The target is barstar, the bacterial inhibitor of barnase.

Target sequence: MVTQRAFEYVESQNSIFNEDHFILKVPAGIGSKTELLAVLASAGHFPEYFGGNWDALEDCLRDLSWISQKEVVILHNDLPLQGTPADCRIYLEVLQTVLADWAEIARPNAAEPPSEWAYVDHDLRIVFPLEAEKTVAKLRGT

Starting minibinder: SREREELEAAIAELSAEAIRRRMSYEDLEQMFQNFHESYIERVREERGLSERELPLYAEKVKRRLIRALAKAWRAIQRLLQ

Predicted structure:
Amino acid sequence: MVTQRAFEYVESQNSIFNEDHFILKVPAGIGSKTELLAVLASAGHFPEYFGGNWDALEDCLRDLSWISQKEVVILHNDLPLQGTPADCRIYLEVLQTVLADWAEIARPNAAEPPSEWAYVDHDLRIVFPLEAEKTVAKLRGT
Amino acid sequence: SREREELEAAIAELSAEAIRRRMSYEDLEQMFQNFHESYIERVREERGLSERELPLYAEKVKRRLIRALAKAWRAIQRLLQ
């Protein structure tokens, strides 16, 4: 049985993640949806077909086949979009939806053959600074 | 959009058929590859995508289909255990 992952909150900016992780770093101070999507696309190496909207973000985060590392960490230096709470809520919903999808599909007991159609499994983690936890909970209604 | 809704409905139908038939992995690959080729040919004929846009869209559709194939395969494996 696969346990659904929650967002993680960390005190230290020094990563405790090992060198086999792919770290998608989101810098502090992102104030607009357009800027956030551009940062994610660049830091995550999203494919050229990325359309720059919430649906496109969700599709790419459910895929990640261009990343070779098993563990993929989206590491936020603050909570982005604090000045636009409606967009921030949508972003958090996308992240939670994507975490749930990865938890649901995670179950490869036997090797699947190599092919151009082969799915690439990942363990996705969503990390925020500890000081963001209360704001995230409020925006999510929890 | 209408195109996104059409694609998702087609994928759901394809996946449901594959699961019902408990298809082998090789047959799943062939089914999804055939769908991809046919769907992109229809898009080429019906939409005004440029020579640069069409390959990008084809790649986007293929990545979506890869995820759908994996979900269908793993659903089949759960049925067979």

The structures and binding effects described here, however plausible, are computed rather than measured.

## Trial 1: positions 25 and 33

Y25M+Q33Y, when placed in the starting design, our first template, shifts predicted binding very unfavorably. Binder Y25 rests against target P113, whereas methionine only grazes target E112. Position 33 keeps its contact with target W117, but binder R67, W73 and R74 each lose a contact, suggesting a disturbance that reaches from helix 2 to helix 3.

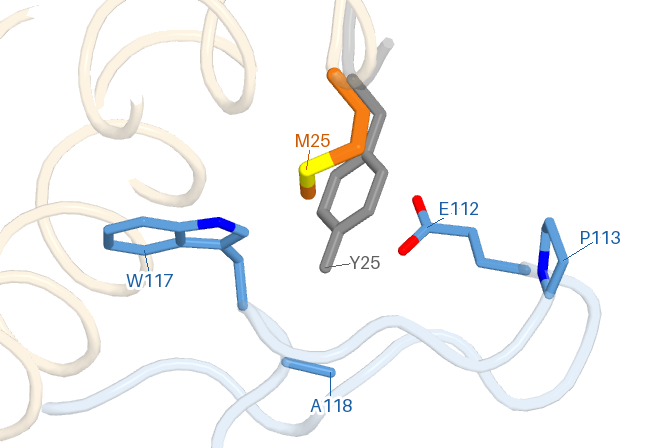
Y25M near target E112 and P113, with the old side chain gray, the new one orange and target residues blue. Here and below, any dashes link polar atoms that lie close in one sampled model; some don't hold up in repeat predictions, and the text doesn't count them.

## Trial 2: positions 65, 67 and 74

The predicted effect of L65V+R67Y+R74L on binding is roughly neutral. Tyrosine adds contacts with target D101 and I105, while leucine gives up salt bridges to target E112 and D121, and valine still meets target W117. Gains and losses may cancel, and the template is unchanged.

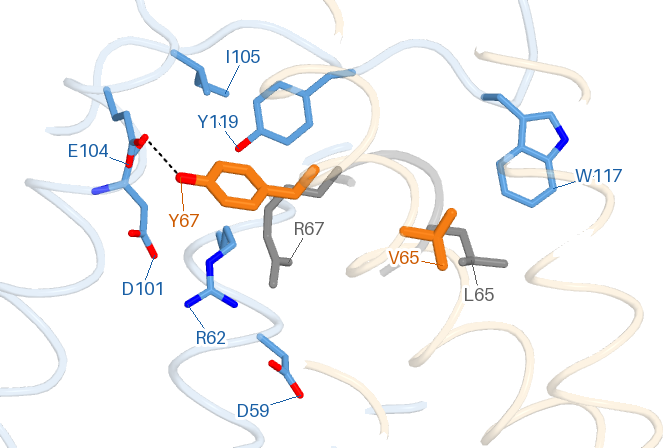
R67Y and L65V with target R62, D101, I105 and W117.

## Trial 3: positions 25, 29 and 67

Introduced into the template, Y25Q+E29M+R67D produces a large loss in predicted binding. No reliable bound structure emerges, so the new contacts are unknown. Methionine cannot reproduce the hydrogen bond from binder E29 to target S115, and aspartate may be repelled by target D101.

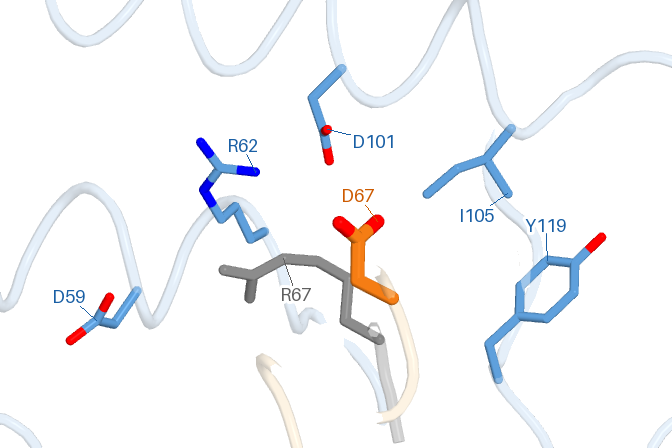
R67D with target D59, R62 and D101.

## Trial 4: positions 36 and 74

The variant H36M+R74M loses predicted affinity. Binder M36 touches target W117 as histidine does. Binder M74 lies along target I105, A106 and R107, but lacks arginine's salt bridges and backbone hydrogen bond. That loss, with little to offset it, may explain the decline, although neither change is tested alone.

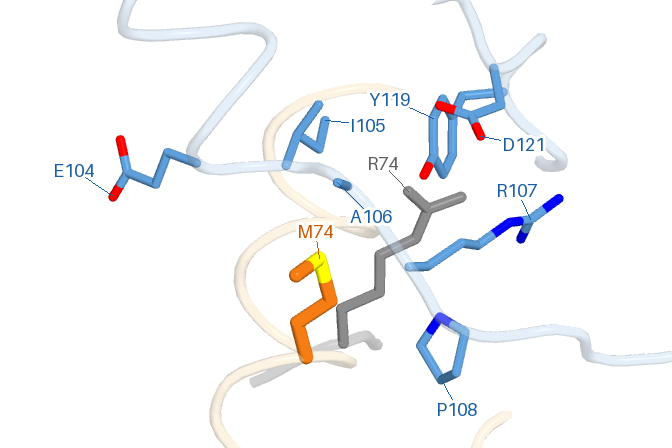
R74M with target I105, A106, R107 and D121.

## Trial 5: positions 59 and 60

If E59D+K60P is applied to the binder, binding is expected to fall sharply. Both original residues lean on target Y49. Proline keeps that contact, while the shorter aspartate scarcely reaches it. Proline also lacks the backbone hydrogen that a helix uses for bonding, and probably distorts helix 3.

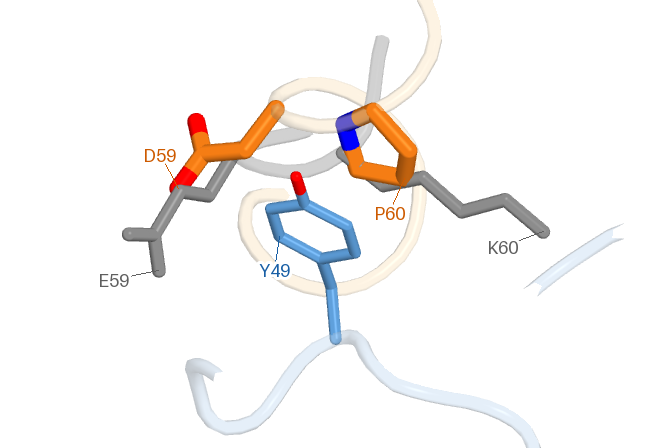
K60P and E59D with target Y49.

## Trial 6: positions 67 and 69

For R67M+L69P, modelled affinity declines steeply from that of the template. Methionine gains contacts with target D101, W102 and I105, and proline still meets target W117. However, binder F32, L56 and E59 lose their packing, so a proline within helix 3 may be masking any benefit at position 67.

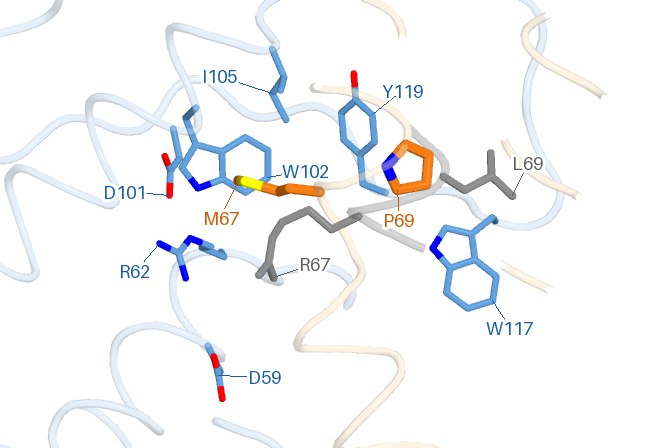
R67M and L69P with target W102, I105 and W117.

## Trial 7: positions 25, 67 and 75

Y25R+R67F+A75R, when placed in the template, shifts predicted binding favorably. Phenylalanine removes a positive charge beside target R62 and settles against that residue and target D101, W102 and I105, a partly nonpolar patch that plausibly suits an aromatic ring. Binder R25 exchanges packing with target P113 for a salt bridge to E112 and a hydrogen bond to the W117 backbone. Binder R75 pairs with target E104, where alanine has no lasting contact. The contributions cannot be separated, and all three changes enter the template.

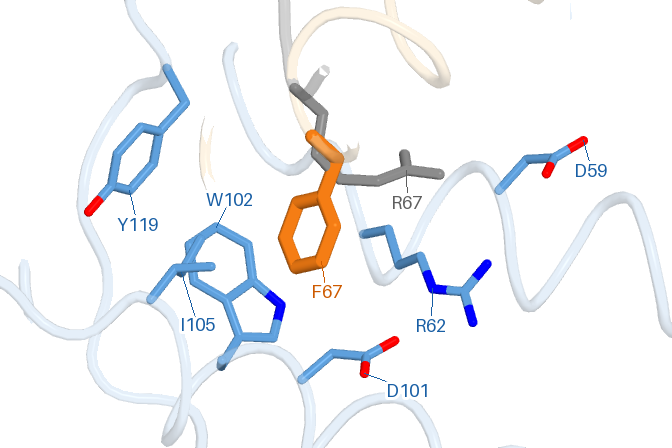
R67F with target R62, D101, W102 and I105.

## Trial 8: positions 62 and 69

The computed effect of K62L+L69F on binding is unfavorable. Both positions remain against target W117, but leucine forfeits the salt bridge from binder K62 to target E116, and binder R25 loses its backbone hydrogen bond. Added hydrophobicity apparently does not repay these polar contacts.

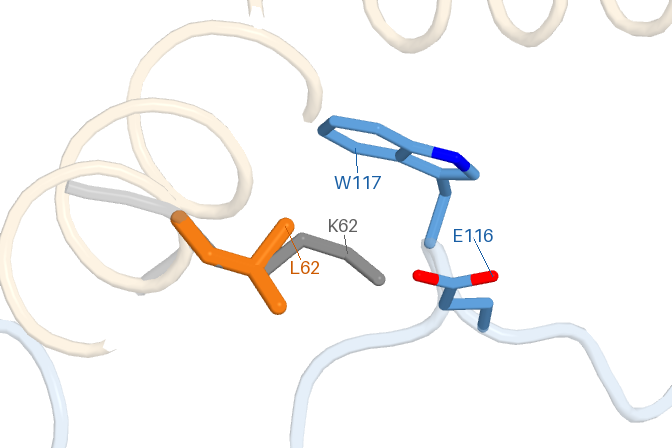
K62L with target E116 and W117.

## Trial 9: positions 62, 64 and 65

Introduced into the template, K62I+R64A+L65F produces a severe loss in predicted binding. The complex is too uncertain for its contacts to be read. Alanine removes a like charge near target R62, but isoleucine cannot pair with target E116, and phenylalanine may crowd target W117.

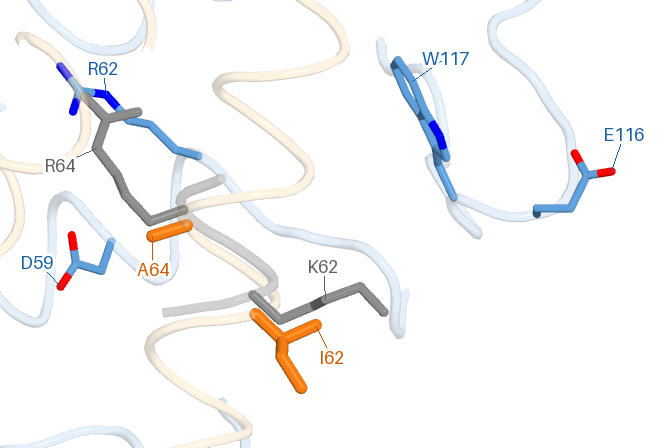
K62I and R64A with target D59, R62, E116 and W117.

## Trial 10: positions 25, 33 and 74

The variant R25Y+Q33K+R74K has lower predicted affinity. Both replaced arginines form salt bridges with target E112, and neither successor does. Binder K33 stays against target W117 without glutamine's hydrogen bond, and binder R63 loses its salt bridge to target D63. A thinner polar network is the likely cause.

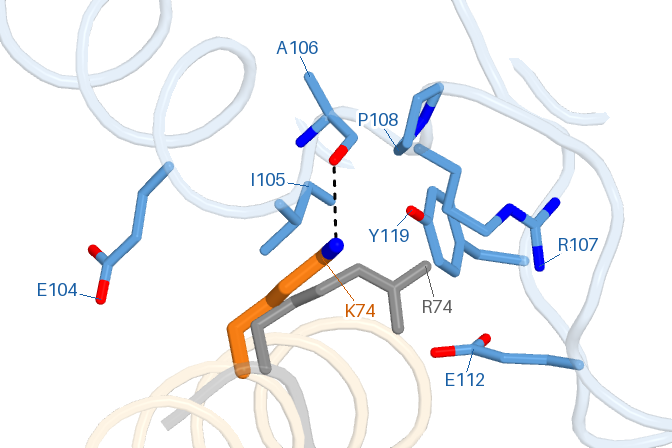
R74K with target I105, A106 and E112.

## Trial 11: positions 52, 70 and 74

If R52A+A70L+R74N is applied, binding is predicted to drop greatly. Salt bridges to target E48 and E112 disappear with the arginines, although asparagine keeps a hydrogen bond to the backbone of target I105. Binder A70 touches target I105 and Y119, whereas the larger leucine meets only Y119, perhaps because it fits this space poorly.

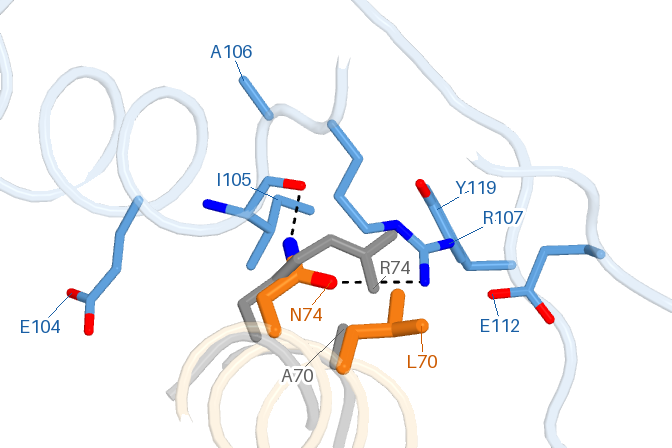
R74N and A70L with target I105, R107 and Y119.

## Trial 12: positions 4, 25 and 29

For R4D+R25Y+E29A, computed affinity falls below that of the template. Binder R4 contacts target D55 and D59, but aspartate engages neither, as expected of like charges. Tyrosine trades the salt bridge to target E112 for packing with P113 and S115, and alanine loses the hydrogen bond to target S115. Any of these losses could contribute.

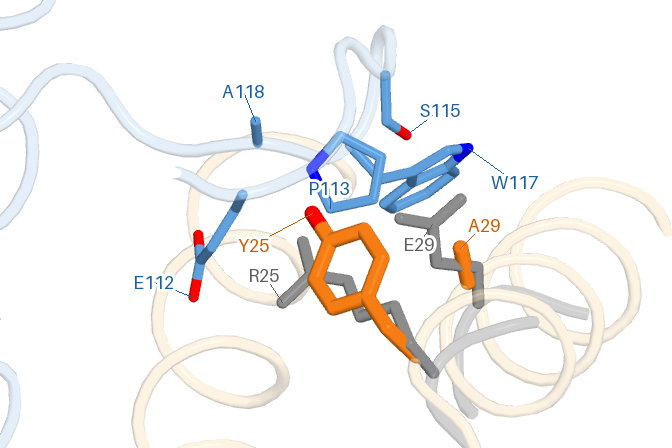
R25Y and E29A with target E112, P113, S115 and W117.

## Trial 13: positions 29, 32 and 59

E29Y+F32I+E59I, when placed in the template, shifts modelled binding unfavorably. Tyrosine drops the hydrogen bond to target S115, and binder I32 hardly reaches target W117, against which phenylalanine sits. Binder I59 preserves contact with target Y49, so the cost more probably lies along helix 2, where binder R25 and Q33 also lose polar contacts.

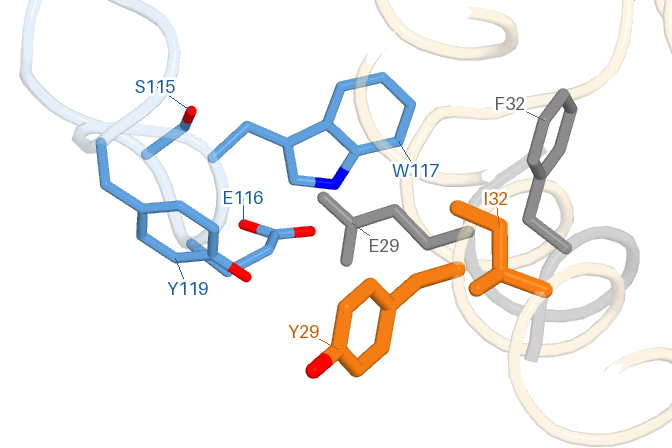
E29Y and F32I with target S115 and W117.

## Trial 14: positions 64 and 74

The predicted effect of R64I+R74V on binding is favorable. Isoleucine lies against target D59 and removes a positive charge near target R62. Valine keeps contact with target I105 and removes another near target R107, at the price of hydrogen bonds and the salt bridge to target E112. Reduced repulsion and compact packing may outweigh that price, though either change could dominate. Both pass into the template.

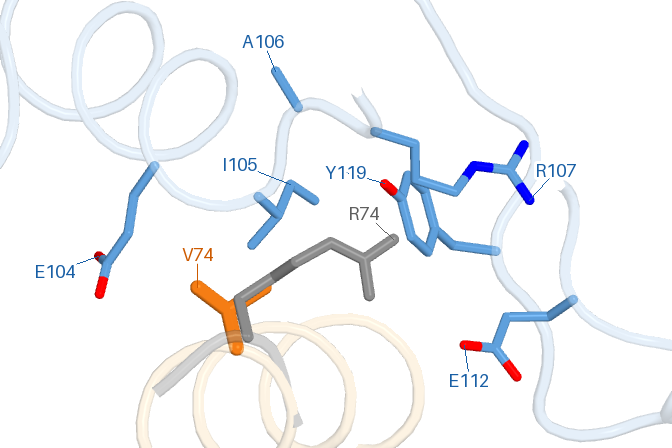
R74V with target I105, R107 and E112.

## Trial 15: positions 4 and 75

Introduced into the template, R4Y+R75Q produces a loss in predicted binding. The salt bridges from these positions to target D59 and E104 become hydrogen bonds, and binder R78 releases the backbone of target E104. Binder K71 gains a salt bridge to that glutamate, apparently without making up the difference.

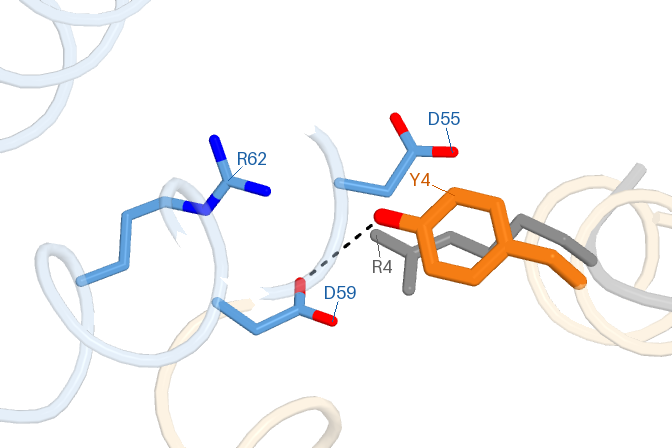
R4Y with target D55, D59 and R62.

## Trial 16: positions 4, 66 and 67

The variant R4Y+I66V+F67Q shows a large loss of modelled affinity. Tyrosine again gives up the salt bridge to target D59, while valine retains contact with target W117 and Y119. Glutamine bonds to the backbone of target D59 but leaves the D101, W102 and I105 patch that phenylalanine covers, which plausibly accounts for part of the loss.

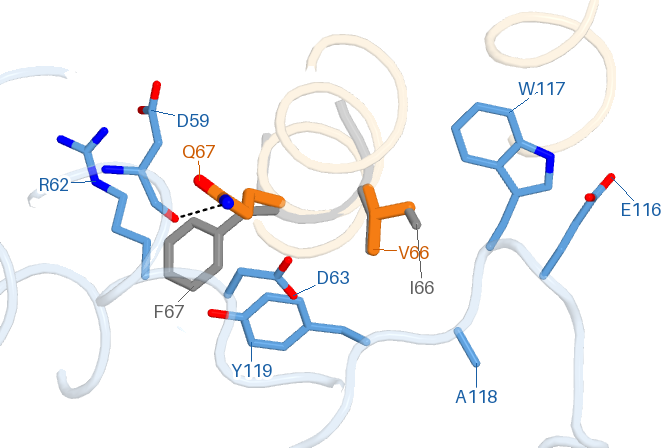
F67Q and I66V with target D59, R62, W117 and Y119.

## Trial 17: positions 33, 56 and 75

If Q33K+L56I+R75L is applied, binding is expected to stay about level. Lysine maintains contact with target W117, and isoleucine touches target Y49 as well as E48. Leucine abandons the salt bridge to target E104, but binder K71 forms one and may compensate. The template is retained.

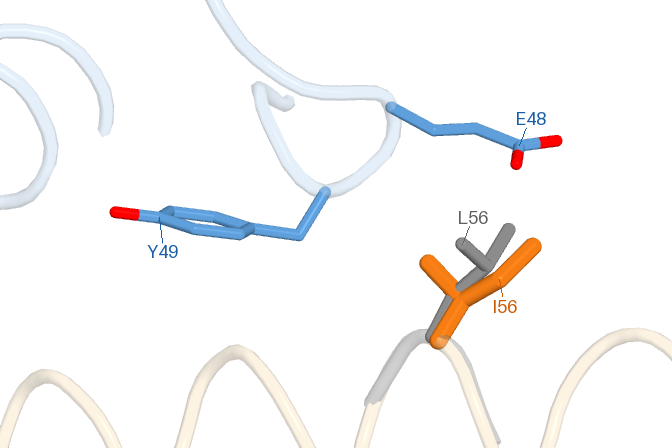
L56I with target E48 and Y49.

## Trial 18: positions 52, 67 and 71

For R52L+F67Q+K71R, predicted affinity declines from that of the template. Leucine loses the salt bridge to target E48, and glutamine again leaves target W102 and I105. Binder R71 lacks lysine's pairing with target D101 and brings its charge near target R62, so even this conservative change may carry a cost.

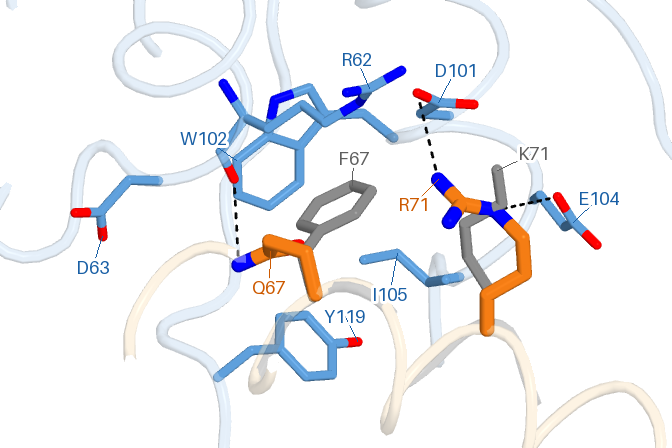
F67Q and K71R with target R62, D101, W102 and I105.

## The final design and the target's preferences

The best design carries Y25R+R64I+R67F+R74V+A75R. It is predicted to bind far better than the starting design, with a confidently modelled interface.

Final sequence: SREREELEAAIAELSAEAIRRRMSREDLEQMFQNFHESYIERVREERGLSERELPLYAEKVKRILIFALAKAWVRIQRLLQ

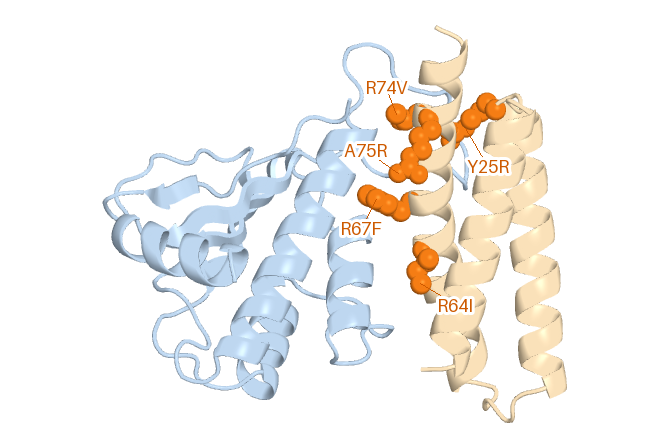
The final complex, with the target pale blue, the binder pale orange and side chains that differ from the start as orange spheres.

Because the changes come in groups, preferences at single positions remain inferences. The predictions favor a largely nonpolar face on binder helix 3: phenylalanine at 67 against target R62, W102 and I105, isoleucine at 64, a small alanine at 70 and valine at 74. They also favor keeping target W117 surrounded by binder F32, H36, L65, I66 and L69, with binder E29 hydrogen bonding to target S115.

Around this core, the favored design matches target acids with basic side chains. Binder R4, R52, K62, R63 and K71 pair with target D59, E48, E116, D63 and D101, respectively. Binder R75 pairs with target E104 but appears more replaceable, and binder R25 is not among the final design's steady contacts. The predictions argue against proline in helix 3, charged or strongly polar residues at 67, unpaired positive charge beside target R62, and removing salt bridges without a compensating gain.